The target is an archaeal UPF0147 family protein, or possibly one domain of it: MRMEVEEVIDALNELGEDSSVPKNVKRKISEMINNLKSDKDLSLKVNKSLSDLDDISNDVNIPTFVRTQIWGVASMLEKLE

The starting binder is an antibody Fv: VH: EVKLHQSGAELVNPGASVKISCKAPGYSLLSNWFEWVKQRPGHGLEWIGEILPGNGFKNYNEKFKDKATFTADTSSNTAYMQLSSLTSDDSAVYYCAKAPKMYWGQGTTVTVSS VL: DIELTQSPSSMYASLGERVTITCKASQDIKKALNWFQQKPGKSPKTLIYHGSILEDGVPSRFSGSGSGQDYSLIISSLEFEDMGIYYCLQFYQLPFTFGGGTKLELK

Predicted complex (target, then binder):
């Protein structure tokens, strides 16, 4: 099943609006959204976003629910191709 | 399908310890978290806990915090689980899995002799 | 701990039949739910991750849906190789927990 970039952006916005998400993670989420909206090639945007999400998911200082939501977004990104 | 490689079956005496290894394939990891799961006949699946290799950060299911100990070796991309003070209730198949998609190992059967 | 209640615990179904297996969480888990298939003597195999995303190599007759507390695994047209036990897992909150399983047998 094909995912759309807007679906990924919507998931990122929802996570970024959650008050339990640390400020440094919210900033990275905003940067990812801006990158995904840019005119760059899709594969470049996806690979950068996956790298950023991997870094966040390995940060032991974030709440567990943030890590699991980041995992969900990464899975959506992989379906974009 | 990505598969993790676990160490072989163990037949052990009550009171002993066993250490199970779980090696992820080589090059790339979207997540470094290793999950451990217990399966007994008739008891379904139980999450034991997880480890993030490198810094050694661990989360244990409260049910297993006095039973299981996790370690890891980032240079070999291998996670370990030690089970201590074994009883017949510990006889089970133990799986490791790589989060988040849960790429599973083949399982390690531990049999505690009565 | 978040409880996952799977229904049914077992069922018989005919080839070509549409099969629906449900998983109800004791709280909103925001789609942090995976579905697995386990055949006798084998390790579990991931079918669906994050509620609805089909794992590569899994036949398209499998789909997942749901949100909040209510999730479903659907097999649109049952095939012989689909026999086995199906589990859901929530990974929203520690400890991660599994549903009790659904054994699917050929009628």
């Amino acid at each position: 099943m094909r995912m759309e970039v807007e679906e990924v952006i919507d998931a990122l916005n929802e996570l970024g609006e959650d008050s339990s998400v640390p400020k440094n993670v919210k900033r990275k989420i905003s940067e990812m959204i801006n990158n995904l909206k840019s005119d760059k090639d899709l594969s470049l945007k996806v690979n950068k976003s996956l790298s950023d999400l991997d870094d966040i998911s390995n940060d032991v200082n974030i709440p567990t629910f943030v890590r699991t939501q980041i995992w969900g977004v990464a899975s959506m990104l992989e379906k974009l191709e | 399908e990505v598969k993790l490689h676990q160490s072989g079956a163990e037949l052990v005496n009550p009171g002993a310890s066993v250490k199970i290894s779980c090696k992820a394939p080589g090059y790339s990891l979207l997540s470094n978290w290793f999950e451990w799961v217990k399966q007994r006949p008739g008891h379904g699946l139980e999450w034991i806990g997880e480890i993030l290799p490198g810094n050694g950060f661990k989360n244990y299911n409260e049910k297993f915090k006095d039973k299981a100990t996790f370690t890891a070796d980032t240079s070999s991309n291998t996670a370990y689980m030690q089970l201590s003070s074994l009883t017949s209730d510990d006889s089970a198949v133990y799986y490791c899995a790589k989060a988040p998609k849960m790429y599973w190992g083949q399982g390690t059967t531990v049999t505690v002799s009565s | 701990d978040i409880e996952l209640t799977q229904s049914p615990s077992s069922m018989y179904a005919s080839l070509g039949e549409r099969v629906t297996i449900t998983c109800k969480a004791s709280q909103d888990i925001k789609k942090a739910l995976n579905w697995f298939q386990q055949k006798p003597g084998k390790s579990p195999k991931t079918l669906i991750y994050h509620g609805s995303i089909l794992e590569d190599g899994v036949p398209s007759r499998f789909s997942g849906s749901g949100s909040g507390q209510d999730y479903s695994l659907i097999i649109s047209s049952l095939e012989f190789e689909d026999m086995g036990i199906y589990y859901c897992l929530q990974f929203y909150q520690l400890p991660f927990t599994f549903g009790g399983g659904t054994k699917l047998e050929l009628k």

The site is mostly helical, running from Ser57 to Lys79, with Val60 in a loop. Antibody residues carry a VH or VL label and are numbered sequentially along each chain, while unlabelled residues belong to the target. Every structure and binding effect here is computed, not measured. Each round tests its swaps against the reference, the best design so far.

## Round 1: CDR-H3 and CDR-L3

The thing to know about VH Pro100 to Val with VL Leu94 to Ala is that predicted binding hardly moves. Valine rests against Trp71 as proline did, while the short alanine only grazes Thr64, which leucine reached comfortably. The starting design remains the reference.

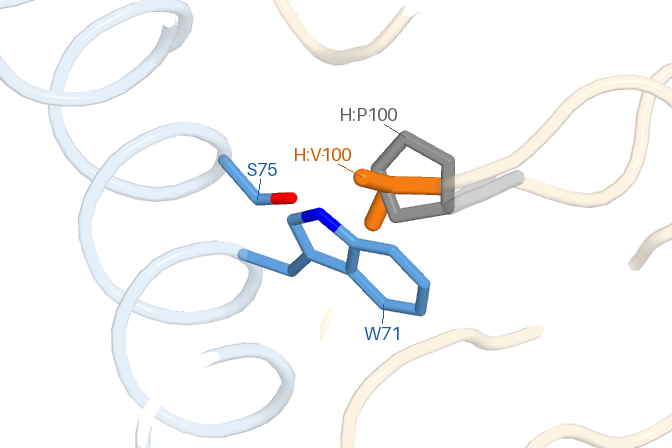
VH Pro100 to Val near Trp71 and Ser75, with the old side chain gray, the new one orange and target residues blue. Dashes in these pictures mark polar contacts in a single prediction; the text counts only contacts that most of the models share.

## Round 2: CDR-H1 and the VL framework

Here is the call for VH Leu29 to Ile with VL Tyr49 to Phe: predicted binding is up. VH 29 makes no steady contact either way. Without its hydroxyl, the VL 49 ring keeps Ser75 and also meets Trp71, a plausible gain in nonpolar packing, though neither swap is tested alone. VL Phe91 loses its backbone hydrogen bond to Thr68. Both swaps enter the reference.

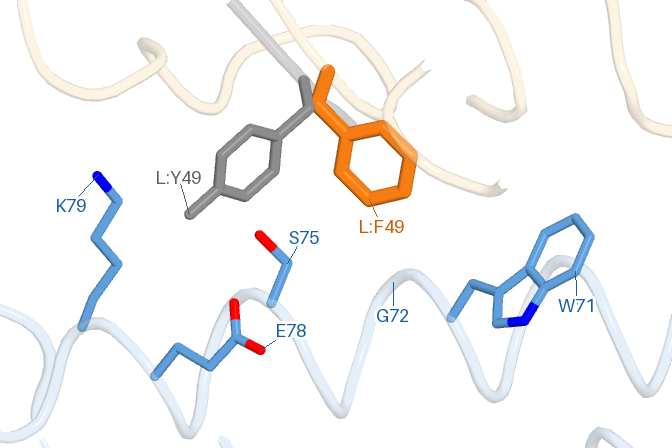
VL Tyr49 to Phe near Trp71, Ser75 and Lys79.

## Round 3: CDR-H2 and CDR-H3

Once VH Glu50 to Tyr and VH Pro100 to Thr are made, the modelled interaction is badly undermined, and the antibody cannot be placed reliably. Tyrosine cannot reproduce the salt bridge from VH Glu50 to Arg67. That is the likelier cause, since VH 100 tolerated valine, which is shaped like threonine. Neither swap is kept.

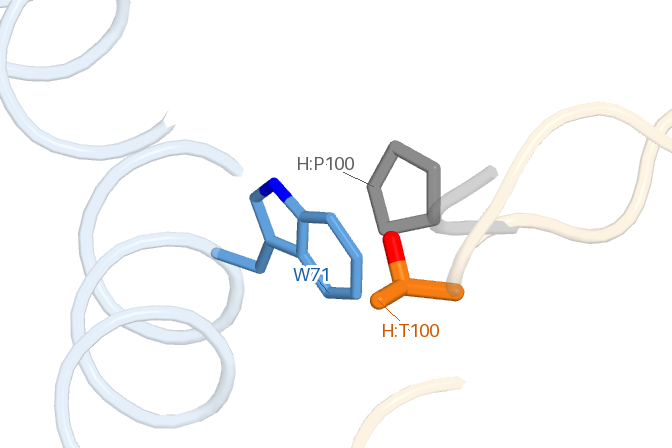
VH Pro100 to Thr beside Trp71, with the variant laid onto the reference pose.

## Round 4: The VL framework and CDR-L3

With VL Phe49 to Asn and VL Leu94 to Gln in place, predicted binding stays about level. Both trade packing for hydrogen bonds: VL 49 gives up Trp71 but bonds to Ser75, and VL 94 bonds to Thr64. Amides suit these hydroxyl-bearing partners, apparently enough to break even. The reference stands.

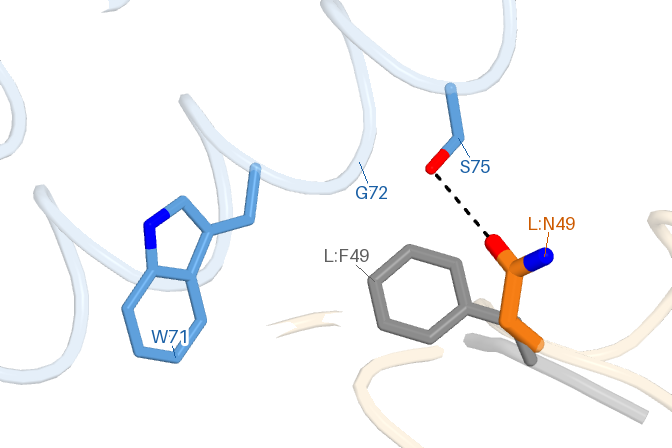
VL Phe49 to Asn near Trp71, Gly72 and Ser75.

## Round 5: Two VH loops

For the variant with VH Asn55 to Leu, VH Ala99 to Leu and VH Lys101 to Ser, predicted binding strength shrinks. In CDR-H2, leucine cannot keep the hydrogen bond to the Asn58 backbone. In CDR-H3, VH 99 still touches Trp71, but serine forfeits the salt bridge to Glu78. Bonds from VH Ser31 to Asn58 and VH Trp33 to Ser57 also go. These polar losses probably explain the drop, and the swaps are discarded.

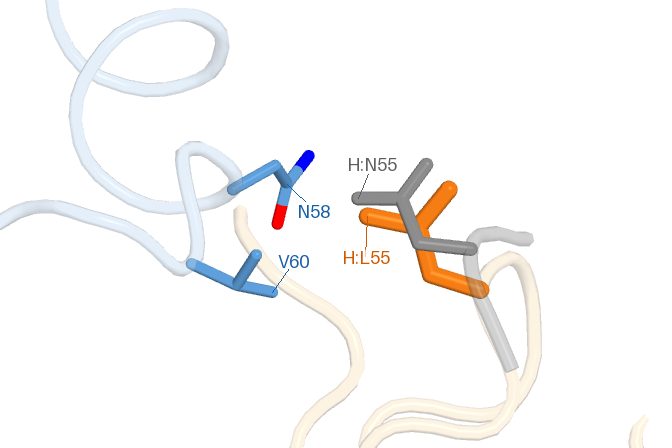
VH Asn55 to Leu near Asn58 and Val60.

## Round 6: VL 49 and 96

The thing to know about VL Phe49 to Gln with VL Phe96 to Leu is that the pair weakens the predicted interaction. Glutamine bonds to Ser75, as asparagine did without apparent harm. Suspicion therefore falls on CDR-L3, where leucine loses the ring's contact with Thr64. The VH Ser31 bond to Asn58 also disappears. The reference is unchanged.

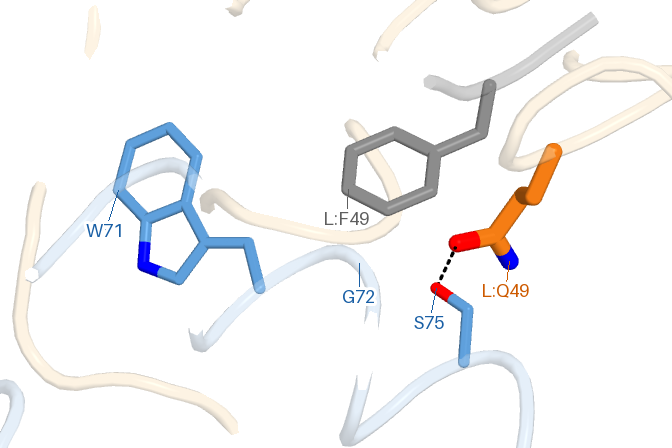
VL Phe49 to Gln near Trp71, Gly72 and Ser75.

## Round 7: Around Trp71

Here is the call for VH Pro100 to Trp with VL Phe91 to Val: predicted binding is roughly flat. The large CDR-H3 ring adds a hydrogen bond to the Trp71 backbone and reaches Ala74, Ser75 and Glu78. VL 91, in CDR-L3, regains its backbone bond to Thr68. But it and VH Trp33 both leave Trp71, and VH Ser31 releases Asn58. Gains and losses seem to cancel, and the reference stays.

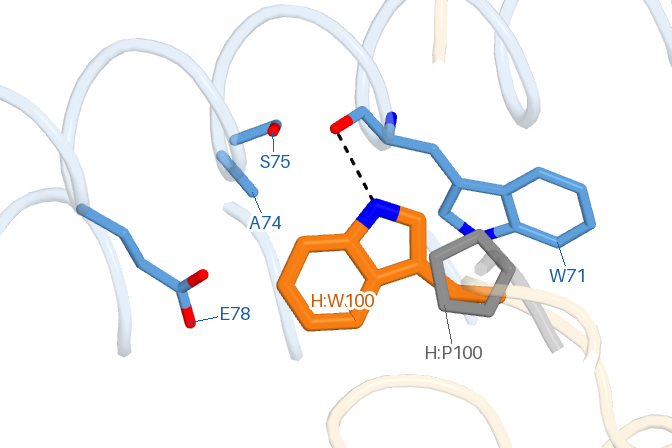
VH Pro100 to Trp near Trp71, Ala74, Ser75 and Glu78.

## Round 8: VH 99 and VL 96

Once VH Ala99 to Lys and VL Phe96 to Trp are made, the predicted interaction is undermined. These positions keep Trp71 and Thr64 respectively, but VL Leu94 comes away from Thr64. Extra bulk, or a charge in a tight space, may be responsible, though the contacts don't settle it. Both swaps are dropped.

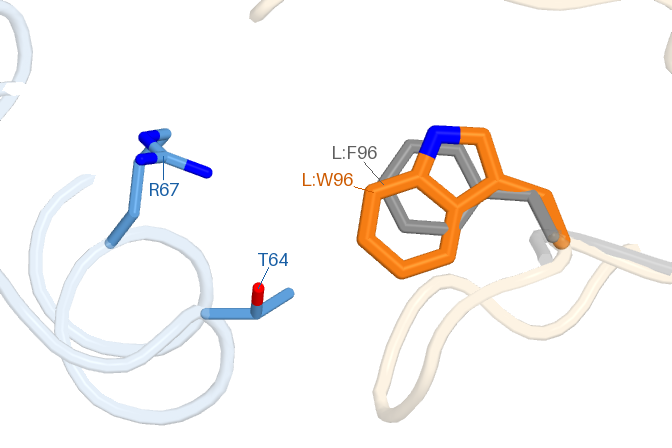
VL Phe96 to Trp near Thr64 and Arg67.

## Round 9: CDR-H1 and CDR-H2

With VH Trp33 to Tyr and VH Asn55 to Lys in place, predicted binding rises sharply. The smaller ring still lies against Arg67 and Trp71, though the hydrogen bond to the Ser57 backbone goes. Lysine preserves the bond to the Asn58 backbone and adds contact with Val60, which suits a long nonpolar stem with a polar tip. The swaps share the credit and form the new reference.

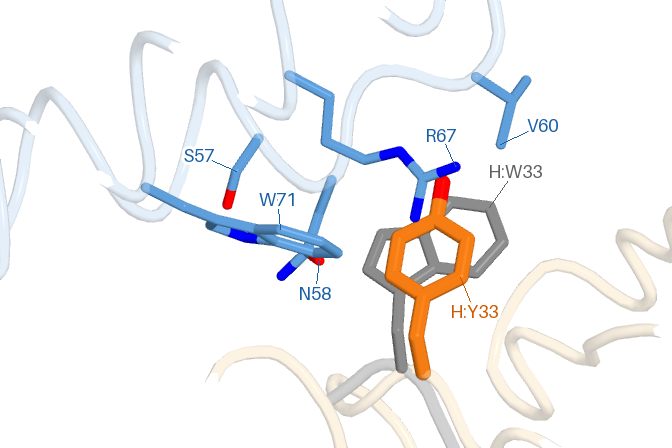
VH Trp33 to Tyr near Ser57, Arg67 and Trp71.

## Round 10: CDR-H3 and CDR-L2

For the variant with VH Pro100 to Tyr and VL Ile53 to Phe, predicted binding strength shrinks. Tyrosine adds Ser75 to its Trp71 contact, and phenylalanine adds Met76 to Ser75 and Lys79. New bonds to Ser57 and Thr68 appear elsewhere, but VL Lys30 loses its bond to Gln69, VL Phe49 leaves Trp71, and VL Phe96 shifts from Thr64 to Thr68. Two new rings around Ser75 may crowd the interface. Neither is kept.

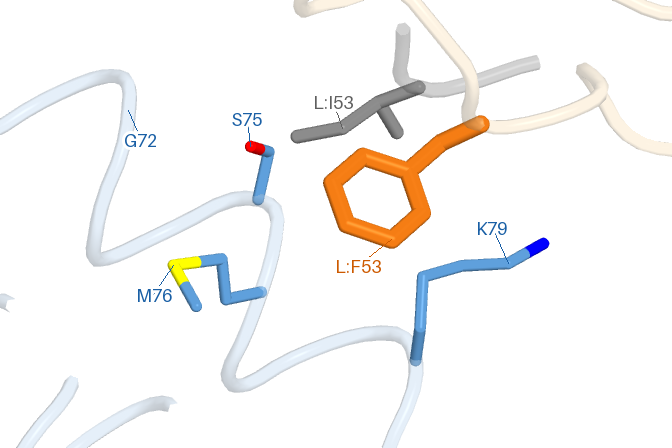
VL Ile53 to Phe near Ser75, Met76 and Lys79.

## Round 11: VH 100 and VL 49

The thing to know about VH Pro100 to Ser with VL Phe49 to Thr is that predicted binding is essentially unchanged. Serine still meets Trp71, while threonine loses it and only brushes Ser75. VL Ile53 picks up Met76, perhaps compensating. The reference carries on.

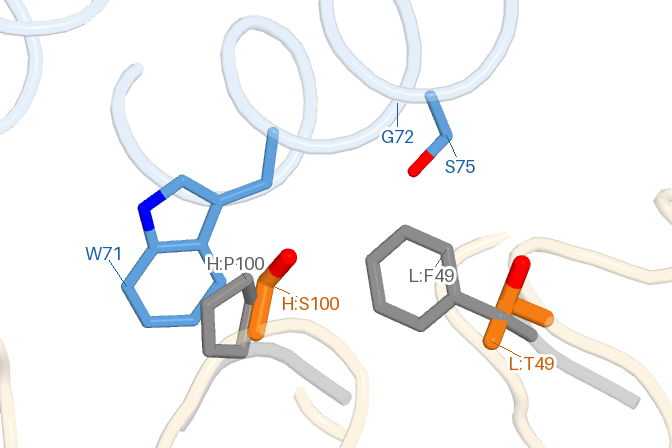
VL Phe49 to Thr and VH Pro100 to Ser near Trp71 and Ser75.

## Round 12: CDR-H2, CDR-L2 and CDR-L3

Here is the call for VH Phe57 to Pro, VL Ser52 to Arg and VL Tyr92 to Lys: predicted binding is down. Arginine makes a new salt bridge to Glu7, lysine keeps Phe65, and proline keeps Val60. CDR-H1 gains Leu53 and Asp54, but VH Ser31 and VH Lys55 lose their bonds to Asn58, and the latter also leaves Val60. Proline's rigid backbone may distort CDR-H2. All three are set aside.

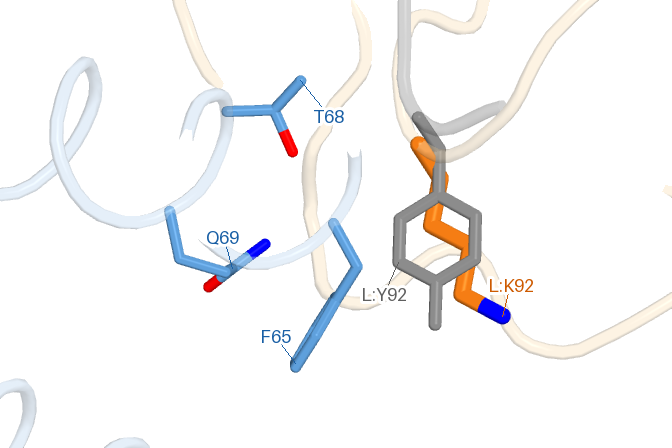
VL Tyr92 to Lys near Phe65, Thr68 and Gln69.

## Round 13: VH 30, VH 57 and VL 49

Once VH Leu30 to Thr, VH Phe57 to His and VL Phe49 to Tyr are made, the modelled interaction is weakened. The contacts don't explain why: VH 30 in CDR-H1 still has no steady partner, histidine keeps Val60, and tyrosine keeps Trp71 and Ser75. Both rings become more polar, which may suit Val60 and Trp71 less well. The reference holds.

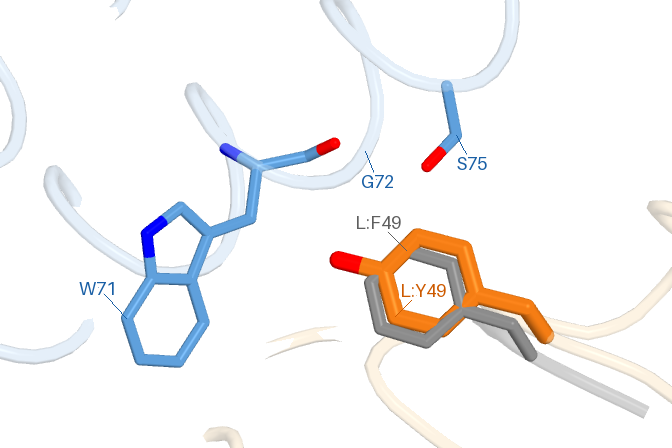
VL Phe49 to Tyr near Trp71, Gly72 and Ser75.

## Round 14: Within CDR-H2

With VH Leu52 to His and VH Phe57 to Leu in place, predicted binding falls steeply. Histidine loses leucine's contact with Asn58, and the new leucine scarcely reaches Val60. VH Lys55 settles against Asn58, but VH Ser31 loses its bond there. Loosening two neighboring contacts at once probably explains the fall. Neither swap is kept.

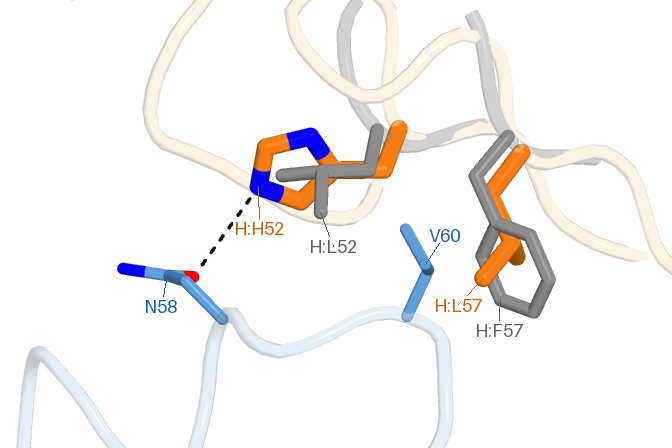
VH Leu52 to His and VH Phe57 to Leu near Asn58 and Val60.

## Round 15: Along CDR-L3

For the variant with VL Phe91 to Gln, VL Tyr92 to His and VL Gln93 to Ser, predicted binding strength grows. Glutamine gives up packing against Thr68 and Trp71 but keeps the backbone bond to Thr68. Histidine stays against Phe65 and adds a backbone-to-backbone hydrogen bond, while serine just grazes Thr64. VL His50 gains Thr68 and Gln69, and VL Ile53 gains Met76, suggesting that less bulk lets VL sit closer. The three enter the reference together.

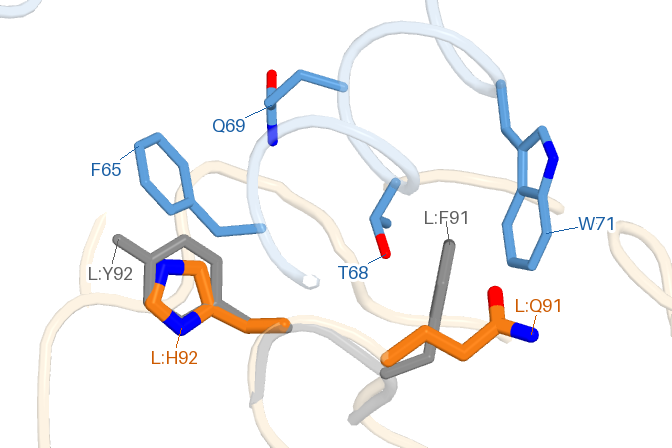
VL Phe91 to Gln and VL Tyr92 to His near Phe65, Thr68 and Trp71.

## Round 16: VH 52 and VL 96

The thing to know about VH Leu52 to Gln with VL Phe96 to Asp is that the pair weakens the predicted interaction. Glutamine replaces packing against Asn58 with a hydrogen bond, and the short, charged aspartate loses Thr64. CDR-H1 gains Asp54 and Ala74, but bonds from VH Ser31 to Asn58 and VH Tyr33 to Arg67 vanish, as does the VH Lys55 contact with Val60. The new contacts apparently cannot repay those losses, so the swaps are dropped.

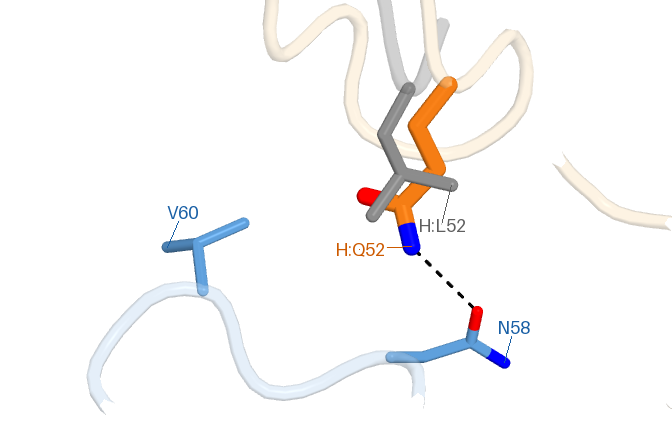
VH Leu52 to Gln near Asn58 and Val60.

## What this target wants

The best design comes from round 15, has a confidently modelled interface, and is predicted to bind far better than the start: VH: EVKLHQSGAELVNPGASVKISCKAPGYSILSNYFEWVKQRPGHGLEWIGEILPGKGFKNYNEKFKDKATFTADTSSNTAYMQLSSLTSDDSAVYYCAKAPKMYWGQGTTVTVSS VL: DIELTQSPSSMYASLGERVTITCKASQDIKKALNWFQQKPGKSPKTLIFHGSILEDGVPSRFSGSGSGQDYSLIISSLEFEDMGIYYCLQQHSLPFTFGGGTKLELK

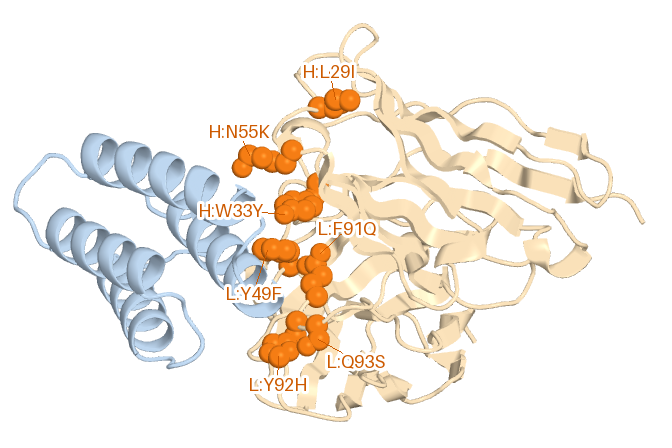
The final complex, with the target pale blue, the binder pale orange and side chains that differ from the start as orange spheres.

The predictions favor nonpolar and aromatic packing around Trp71, held between complementary charges: VH Glu50 for Arg67, VH Lys101 for Glu78 and VL Asp56 for Lys79. At Asn58 and Val60, they favor nonpolar VH Leu52 and VH Phe57, the long hydrogen-bond donor VH Lys55, and an intact backbone bond from VH Ser31. Tyrosine suits VH 33, against Arg67 and Trp71. In CDR-L3, they favor polar VL Gln91 and VL His92, whose backbones bond to Thr68 and Phe65, with VL Phe96 against Thr64.

VH 100, VL 49 and VL 94 look more forgiving. The predictions argue against enlarging VH 99, crowding Ser75 with extra rings, or replacing VH Glu50, VH Leu52, VH Phe57 or VL Phe96, although each of these changes was tested only alongside others.